User: The target is the uncharacterized Escherichia coli protein YbcV.

Target sequence: MAQVAIFKEIFDQVRKDLNCELFYSELKRHNVSHYIYYLATDNIHIVLENDNTVLIKGLKKVVNVKFSRNTHLIETSYDRLKSREITFQQYRENLAKAGVFRWITNIHEHKRYYYTFDNSLLFTESIQNTTQIFPR

Starting minibinder: MSKKEKKEEKKKEREEQYKQLLLFAKFILKMSSSDADPSSPFYIPPQTAIEFFKIILEEFEELIKEEEEE

Predicted starting complex, target first:
Amino acid sequence: MAQVAIFKEIFDQVRKDLNCELFYSELKRHNVSHYIYYLATDNIHIVLENDNTVLIKGLKKVVNVKFSRNTHLIETSYDRLKSREITFQQYRENLAKAGVFRWITNIHEHKRYYYTFDNSLLFTESIQNTTQIFPR
Amino acid sequence: MSKKEKKEEKKKEREEQYKQLLLFAKFILKMSSSDADPSSPFYIPPQTAIEFFKIILEEFEELIKEEEEE
Repeated sequence: MAQVAIFKEIFDQVRKDLNCELFYSELKRHNVSHYIYYLATDNIHIVLENDNTVLIKGLKKVVNVKFSRNTHLIETSYDRLKSREITFQQYRENLAKAGVFRWITNIHEHKRYYYTFDNSLLFTESIQNTTQIFPR
Repeated sequence: MSKKEKKEEKKKEREEQYKQLLLFAKFILKMSSSDADPSSPFYIPPQTAIEFFKIILEEFEELIKEEEEE
């Protein structure tokens, strides 16, 4: 199976189901160091441990990312996504309004960094490899 | 909302999409230029930038095709 096709399926699954427990473990299993998600275009730039890259064309319509720094909207939307009050598409739309141009997910650090167009850091998220229904 | 208002709203949305694709292209060019720091997490290798530009061109073509089909 072509490497692009493997990664495309992994990312397609998370777009359909935000509760993909295996998403991060699958990326780690395929030696992903980090990936960059470009919010406006839905394009994904994957960087492997050996520094090779894979680029996946987005499937979503191009959306307008505002020149904004609304960190409150990011934090609120993140909490609502985790509680399943909003969908991933709604999350994407809210982040665009808030000024998020892209995010970088670092698999080893278990962190995701949200950036403006001019590369200002707006928000940092801790990620998990599995879905936790109730964290303890 | 009237037919005229819906048509104007769709035209405005498409113009914004063109602007976003242009901004994306400018960003890719900047992060892959000879001035870009290769050790930066923002750096885009030139080979990857070429693939990004191919995608951007496809996305422009898709928007143009949608406009022609209206």

Reply: All structures and outcomes here are a model's predictions, and real binding may differ.

User: What happens with L to F at position 23 and P to M at position 41?

Reply: In the binder, first-helix L23 rests on target F117, and loop residue P41 grazes target I104. The calculation is indifferent, so the starting design remains the incumbent. F23 adds target F67 and F101, and M41 meets target Y115, but binder F27 loses contacts, perhaps cancelling the gain.

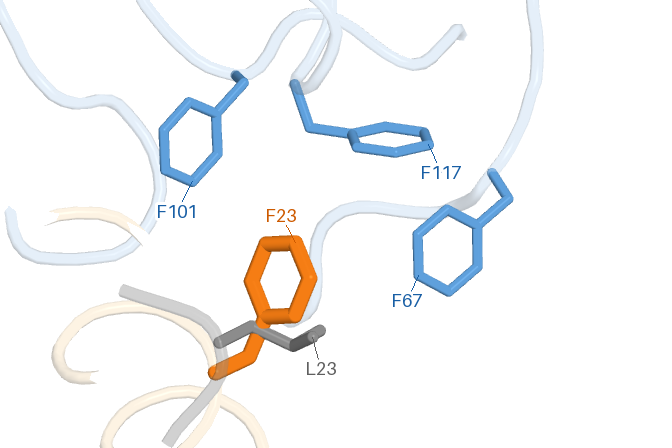
L to F at position 23, with the old side chain gray, the new orange, and target F67, F101 and F117 blue. Here and below, any dashes link polar atoms that lie close in one sampled model; only those that persist from model to model count as bonds in the text.

User: And E to L at position 51 with E to Y at position 62?

Reply: On the second helix, E51 brushes target L55 and E62 forms a salt bridge with target K57. This candidate is disfavored and dropped. L51 packs against target L55, but Y62 finds no steady partner, so the added packing probably cannot repay the lost charge pair.

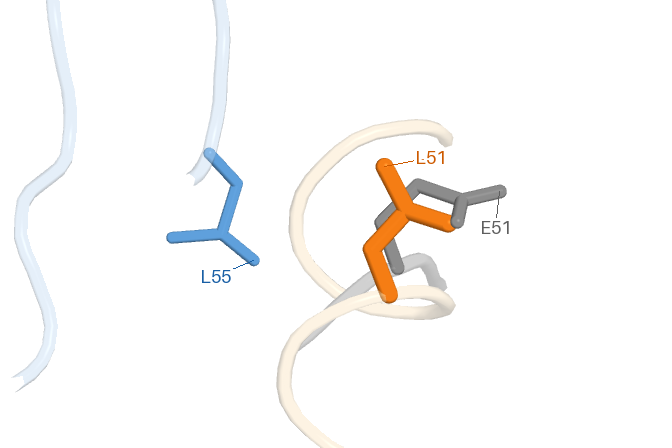
E to L at position 51, beside target L55.

User: What about E to K at position 16 and F to Y at position 27?

Reply: In the first helix, E16 skims target N64, while F27 lies against target Y38, F101, R102 and F117. The calculation favors this pair, making it the incumbent. K16 settles against N64, and Y27 hydrogen-bonds to target R102 and N119. Its hydroxyl plausibly suits this aromatic patch's polar rim, though neither change is isolated.

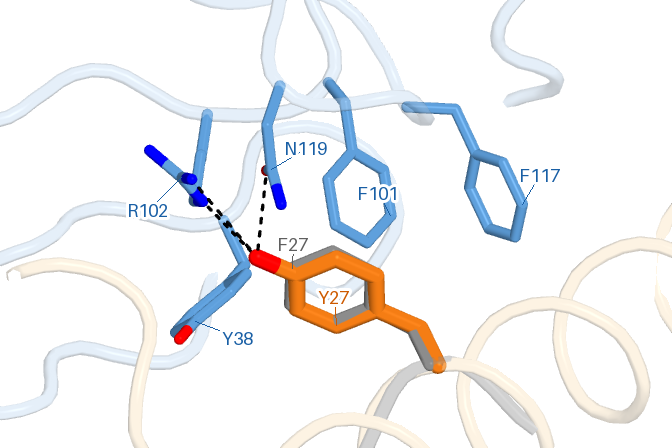
F to Y at position 27, among target Y38, F101, R102, F117 and N119.

User: Q to T at position 20, I to F at position 55 and E to D at position 59?

Reply: First-helix Q20 touches target A40, V62, N64 and V65. Second-helix I55 contacts target L55 and K57, and E59 hydrogen-bonds to target N43. The trio is favored and carried forward. T20 hydrogen-bonds to N64, F55 also reaches target I56, and D59 takes over the K57 salt bridge from binder E62. Broader packing and better-placed polar groups may share the credit.

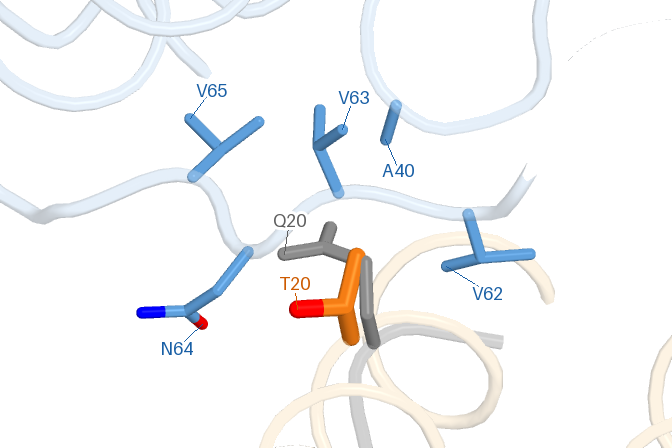
Q to T at position 20, near target A40, V62, N64 and V65.

User: How about K to L at position 16 and T to H at position 20?

Reply: Both old residues contact target N64, T20 by a hydrogen bond, and T20 also touches target V62. The calculation strongly disfavors this candidate. L16 stays on N64, while H20 bonds to the target's V65 backbone instead. A compact side chain may fit this loop better.

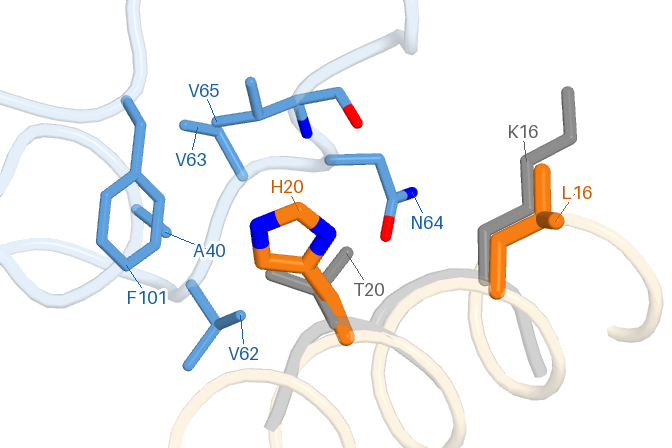
T to H at position 20 and K to L at position 16, near target A40, V62, N64 and V65.

User: I to G at position 44 and D to Q at position 59?

Reply: Loop residue I44 hardly reaches target Y38, while D59 pairs with target K57 and touches V62. This is strongly disfavored. The binder's placement is too uncertain to read contacts, but glycine could loosen the loop, and glutamine removes a charge.

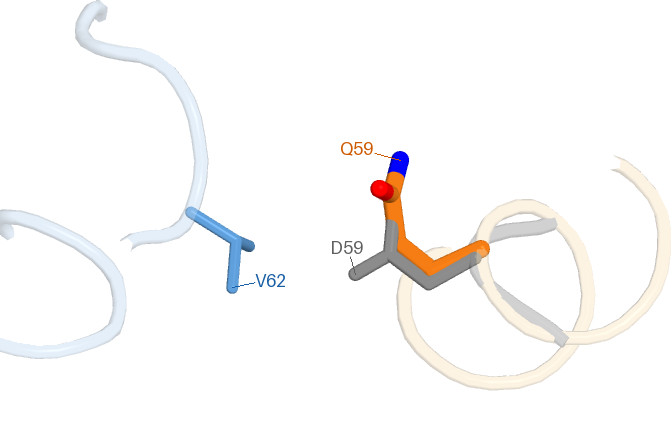
D to Q at position 59 near target V62, with the old binder overlaid on the new pose.

User: K to L at position 16 with F to T at position 42?

Reply: K16 leans on target N64, and loop residue F42 on target R102, Y115 and N119. The calculation has no real preference, so the incumbent stays. L16 keeps N64, and T42 makes only glancing contact. New contacts from binder P41 to target H34 may compensate.

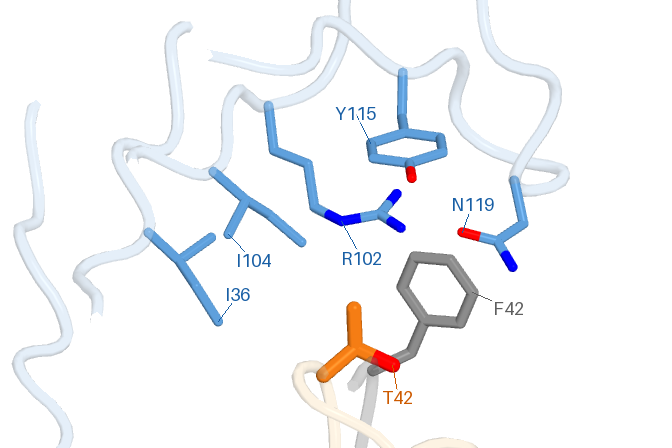
F to T at position 42, near target I36, R102, I104, Y115 and N119.

User: What of Q to D at position 17 and D to V at position 59?

Reply: First-helix Q17 hydrogen-bonds to the target's V62 backbone, and D59 pairs with target K57. The calculation disfavors the changes. D17 bonds to target N64 instead, and V59 touches target K60. Losing the backbone bond, the salt bridge or both is the likely cost.

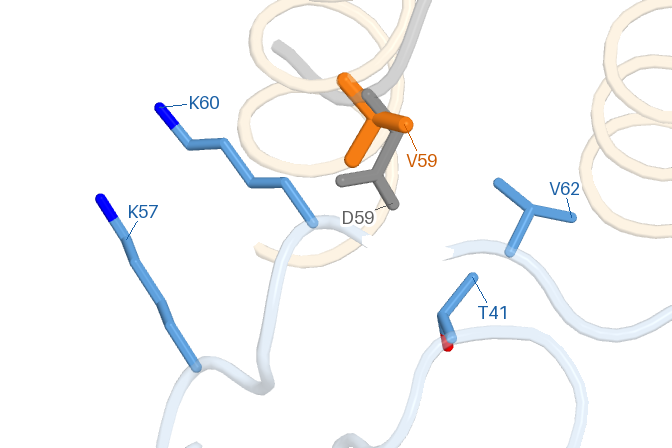
D to V at position 59, near target K57, K60 and V62.

User: T to N at position 20 and T to L at position 48?

Reply: T20 contacts target V62 and N64, while second-helix T48 sits on target H45 and hydrogen-bonds to T53. The pair is heavily disfavored. N20 keeps N64 but exchanges V62 for the target's V65 backbone. L48 gains target L55 but cannot bond to T53. Threonine's small, partly polar shape may matter at either site.

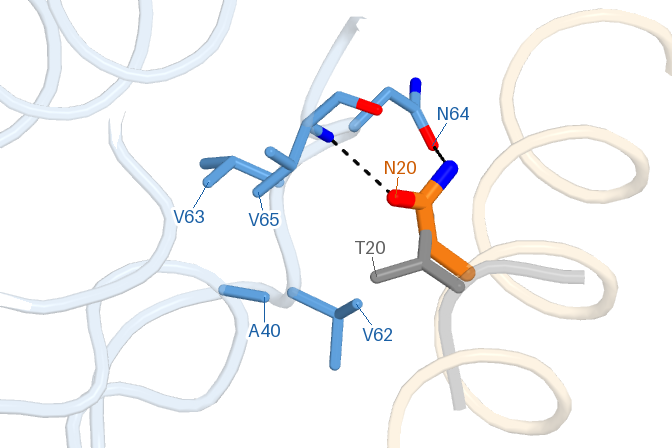
T to N at position 20, beside target V62, N64 and V65.

User: F to Y at position 55 and E to D at position 58?

Reply: F55 covers target L55, I56 and K57, and nearby E58 also touches K57. The result is about level, and neither change is kept. Y55 loses I56, while D58 takes the K57 salt bridge from binder D59, suggesting either position can supply the acid.

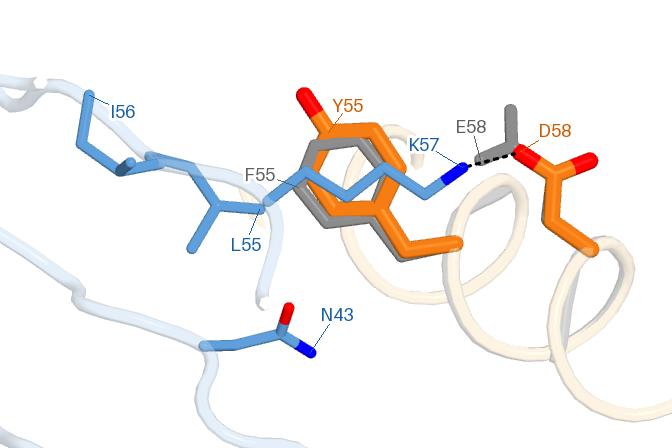
F to Y at position 55 and E to D at position 58, by target L55, I56 and K57.

User: And F to Y at position 24 with F to H at position 42?

Reply: First-helix F24 nestles against target Y38, T41 and F101, and F42 against target R102, Y115 and N119. Favored by the calculation, this becomes the incumbent. Y24 keeps its packing and adds hydrogen bonds to target T41 and N43, while H42 bonds to R102. Both rings probably help by satisfying polar neighbors, though their contributions cannot be separated.

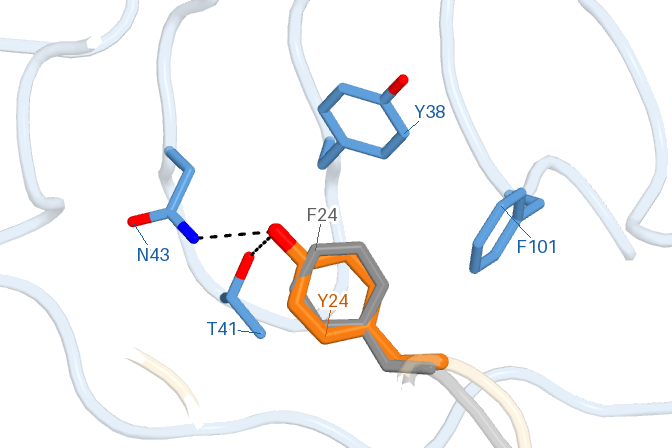
F to Y at position 24, among target Y38, T41, N43 and F101.

User: Y to D at position 24 and T to N at position 48?

Reply: Y24 engages target Y38, T41, N43 and F101, and T48 engages target H45 and T53. The candidate is neither favored nor disfavored, leaving the incumbent in place. N48 retains the T53 bond, and D24 forms a salt bridge with target R102, which may offset losing the ring.

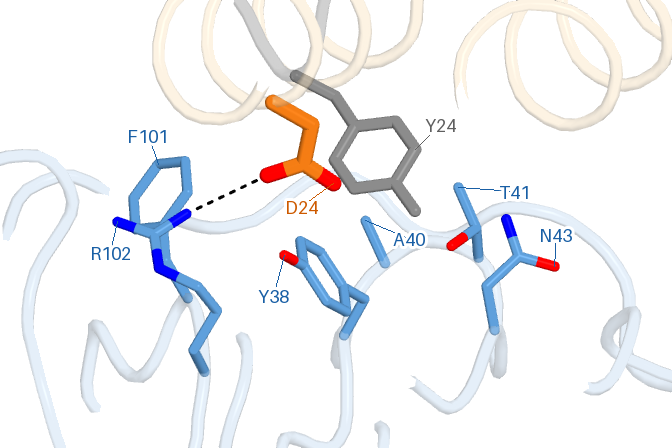
Y to D at position 24, near target Y38, T41, N43, F101 and R102.

User: Q to Y at position 17, Y to L at position 27 and F to W at position 55?

Reply: Q17 bonds to target V62, Y27 spans the aromatic patch and bonds to target R102 and N119, and F55 covers target L55 through K57. The calculation strongly disfavors this set. Y17 and W55 broaden their packing, but L27 touches only R102. Lost hydrogen bonds at 17 and 27, along with the vacated patch, could explain it.

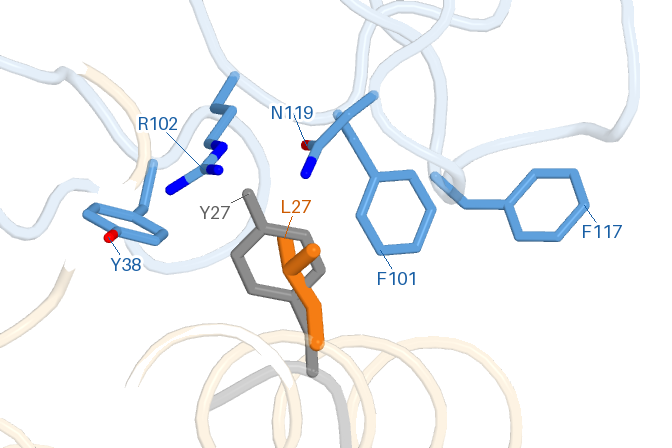
Y to L at position 27, among target Y38, F101, R102, F117 and N119.

User: How about T to E at position 48 and F to I at position 55?

Reply: T48 meets target H45 and T53, and F55 lies along target L55 through K57. These changes are sharply disfavored. E48 hydrogen-bonds to both H45 and T53, while I55 loses target I56. Binder T20 and Y24 also lose bonds to target N64 and T41, though the contacts do not clearly explain so large a drop.

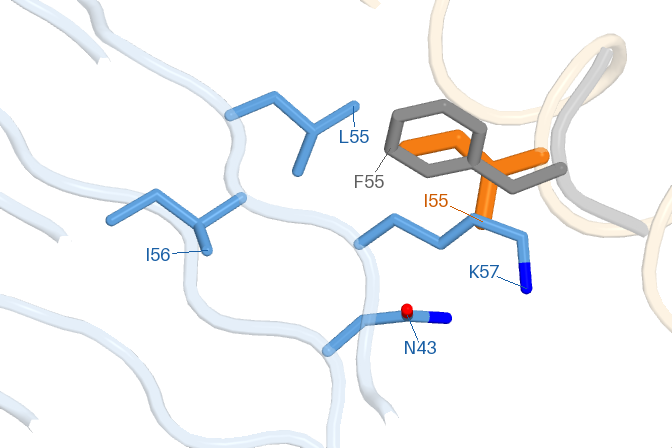
F to I at position 55, beside target N43, L55, I56 and K57.

User: K to L at position 16 and Q to F at position 17?

Reply: K16 touches target N64, and Q17 bonds to the target's V62 backbone. The calculation disfavors this by a wide margin. L16 makes little contact, and F17 packs against V62 and N64 without the V62 bond. Since L16 is tolerated in an earlier pairing, F17 seems the likelier cause.

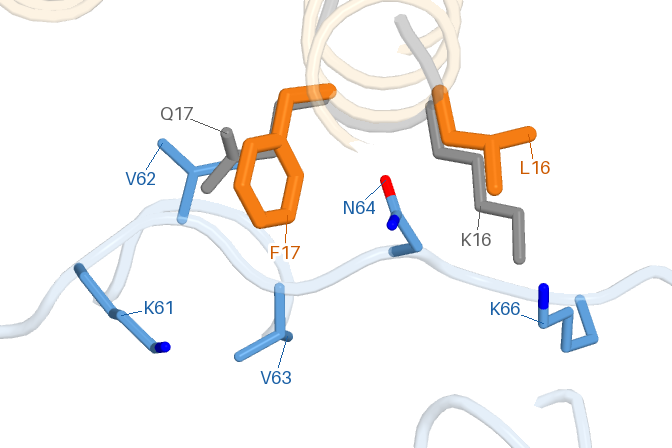
Q to F at position 17 and K to L at position 16, near target V62, N64 and K66.

User: Which design comes out best, and what does this target want?

Reply: The incumbent carrying K16, T20, Y24, Y27, H42, F55 and D59 is strongly favored over the start, with a confidently predicted interface.

Its sequence: MSKKEKKEEKKKEREKQYKTLLLYAKYILKMSSSDADPSSPHYIPPQTAIEFFKFILEDFEELIKEEEEE

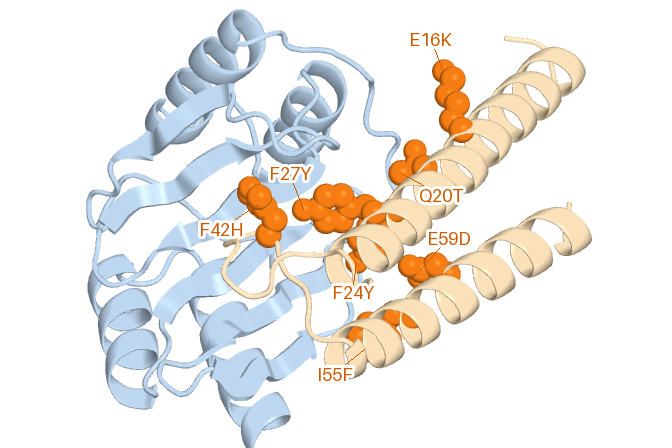
The whole final complex, with the target pale blue, the binder pale orange and changed side chains as orange spheres.

The predictions favor rings that both pack and hydrogen-bond around target Y38, F101 and R102: tyrosine at binder positions 24 and 27, and histidine at 42, although D24 and T42 are tolerated. Along the target's V62 to V65 loop, they favor glutamine at 17 and compact threonine at 20. On the second helix, they favor a small polar residue at 48, an aromatic at 55 beside the unvaried F52, and an acid facing target K57.

Because the changes come in groups, the warnings are inferences: avoid replacing Q17, enlarging T20, putting leucine at 27, placing leucine or glutamate at 48, or removing the acid that pairs with target K57 without supplying another.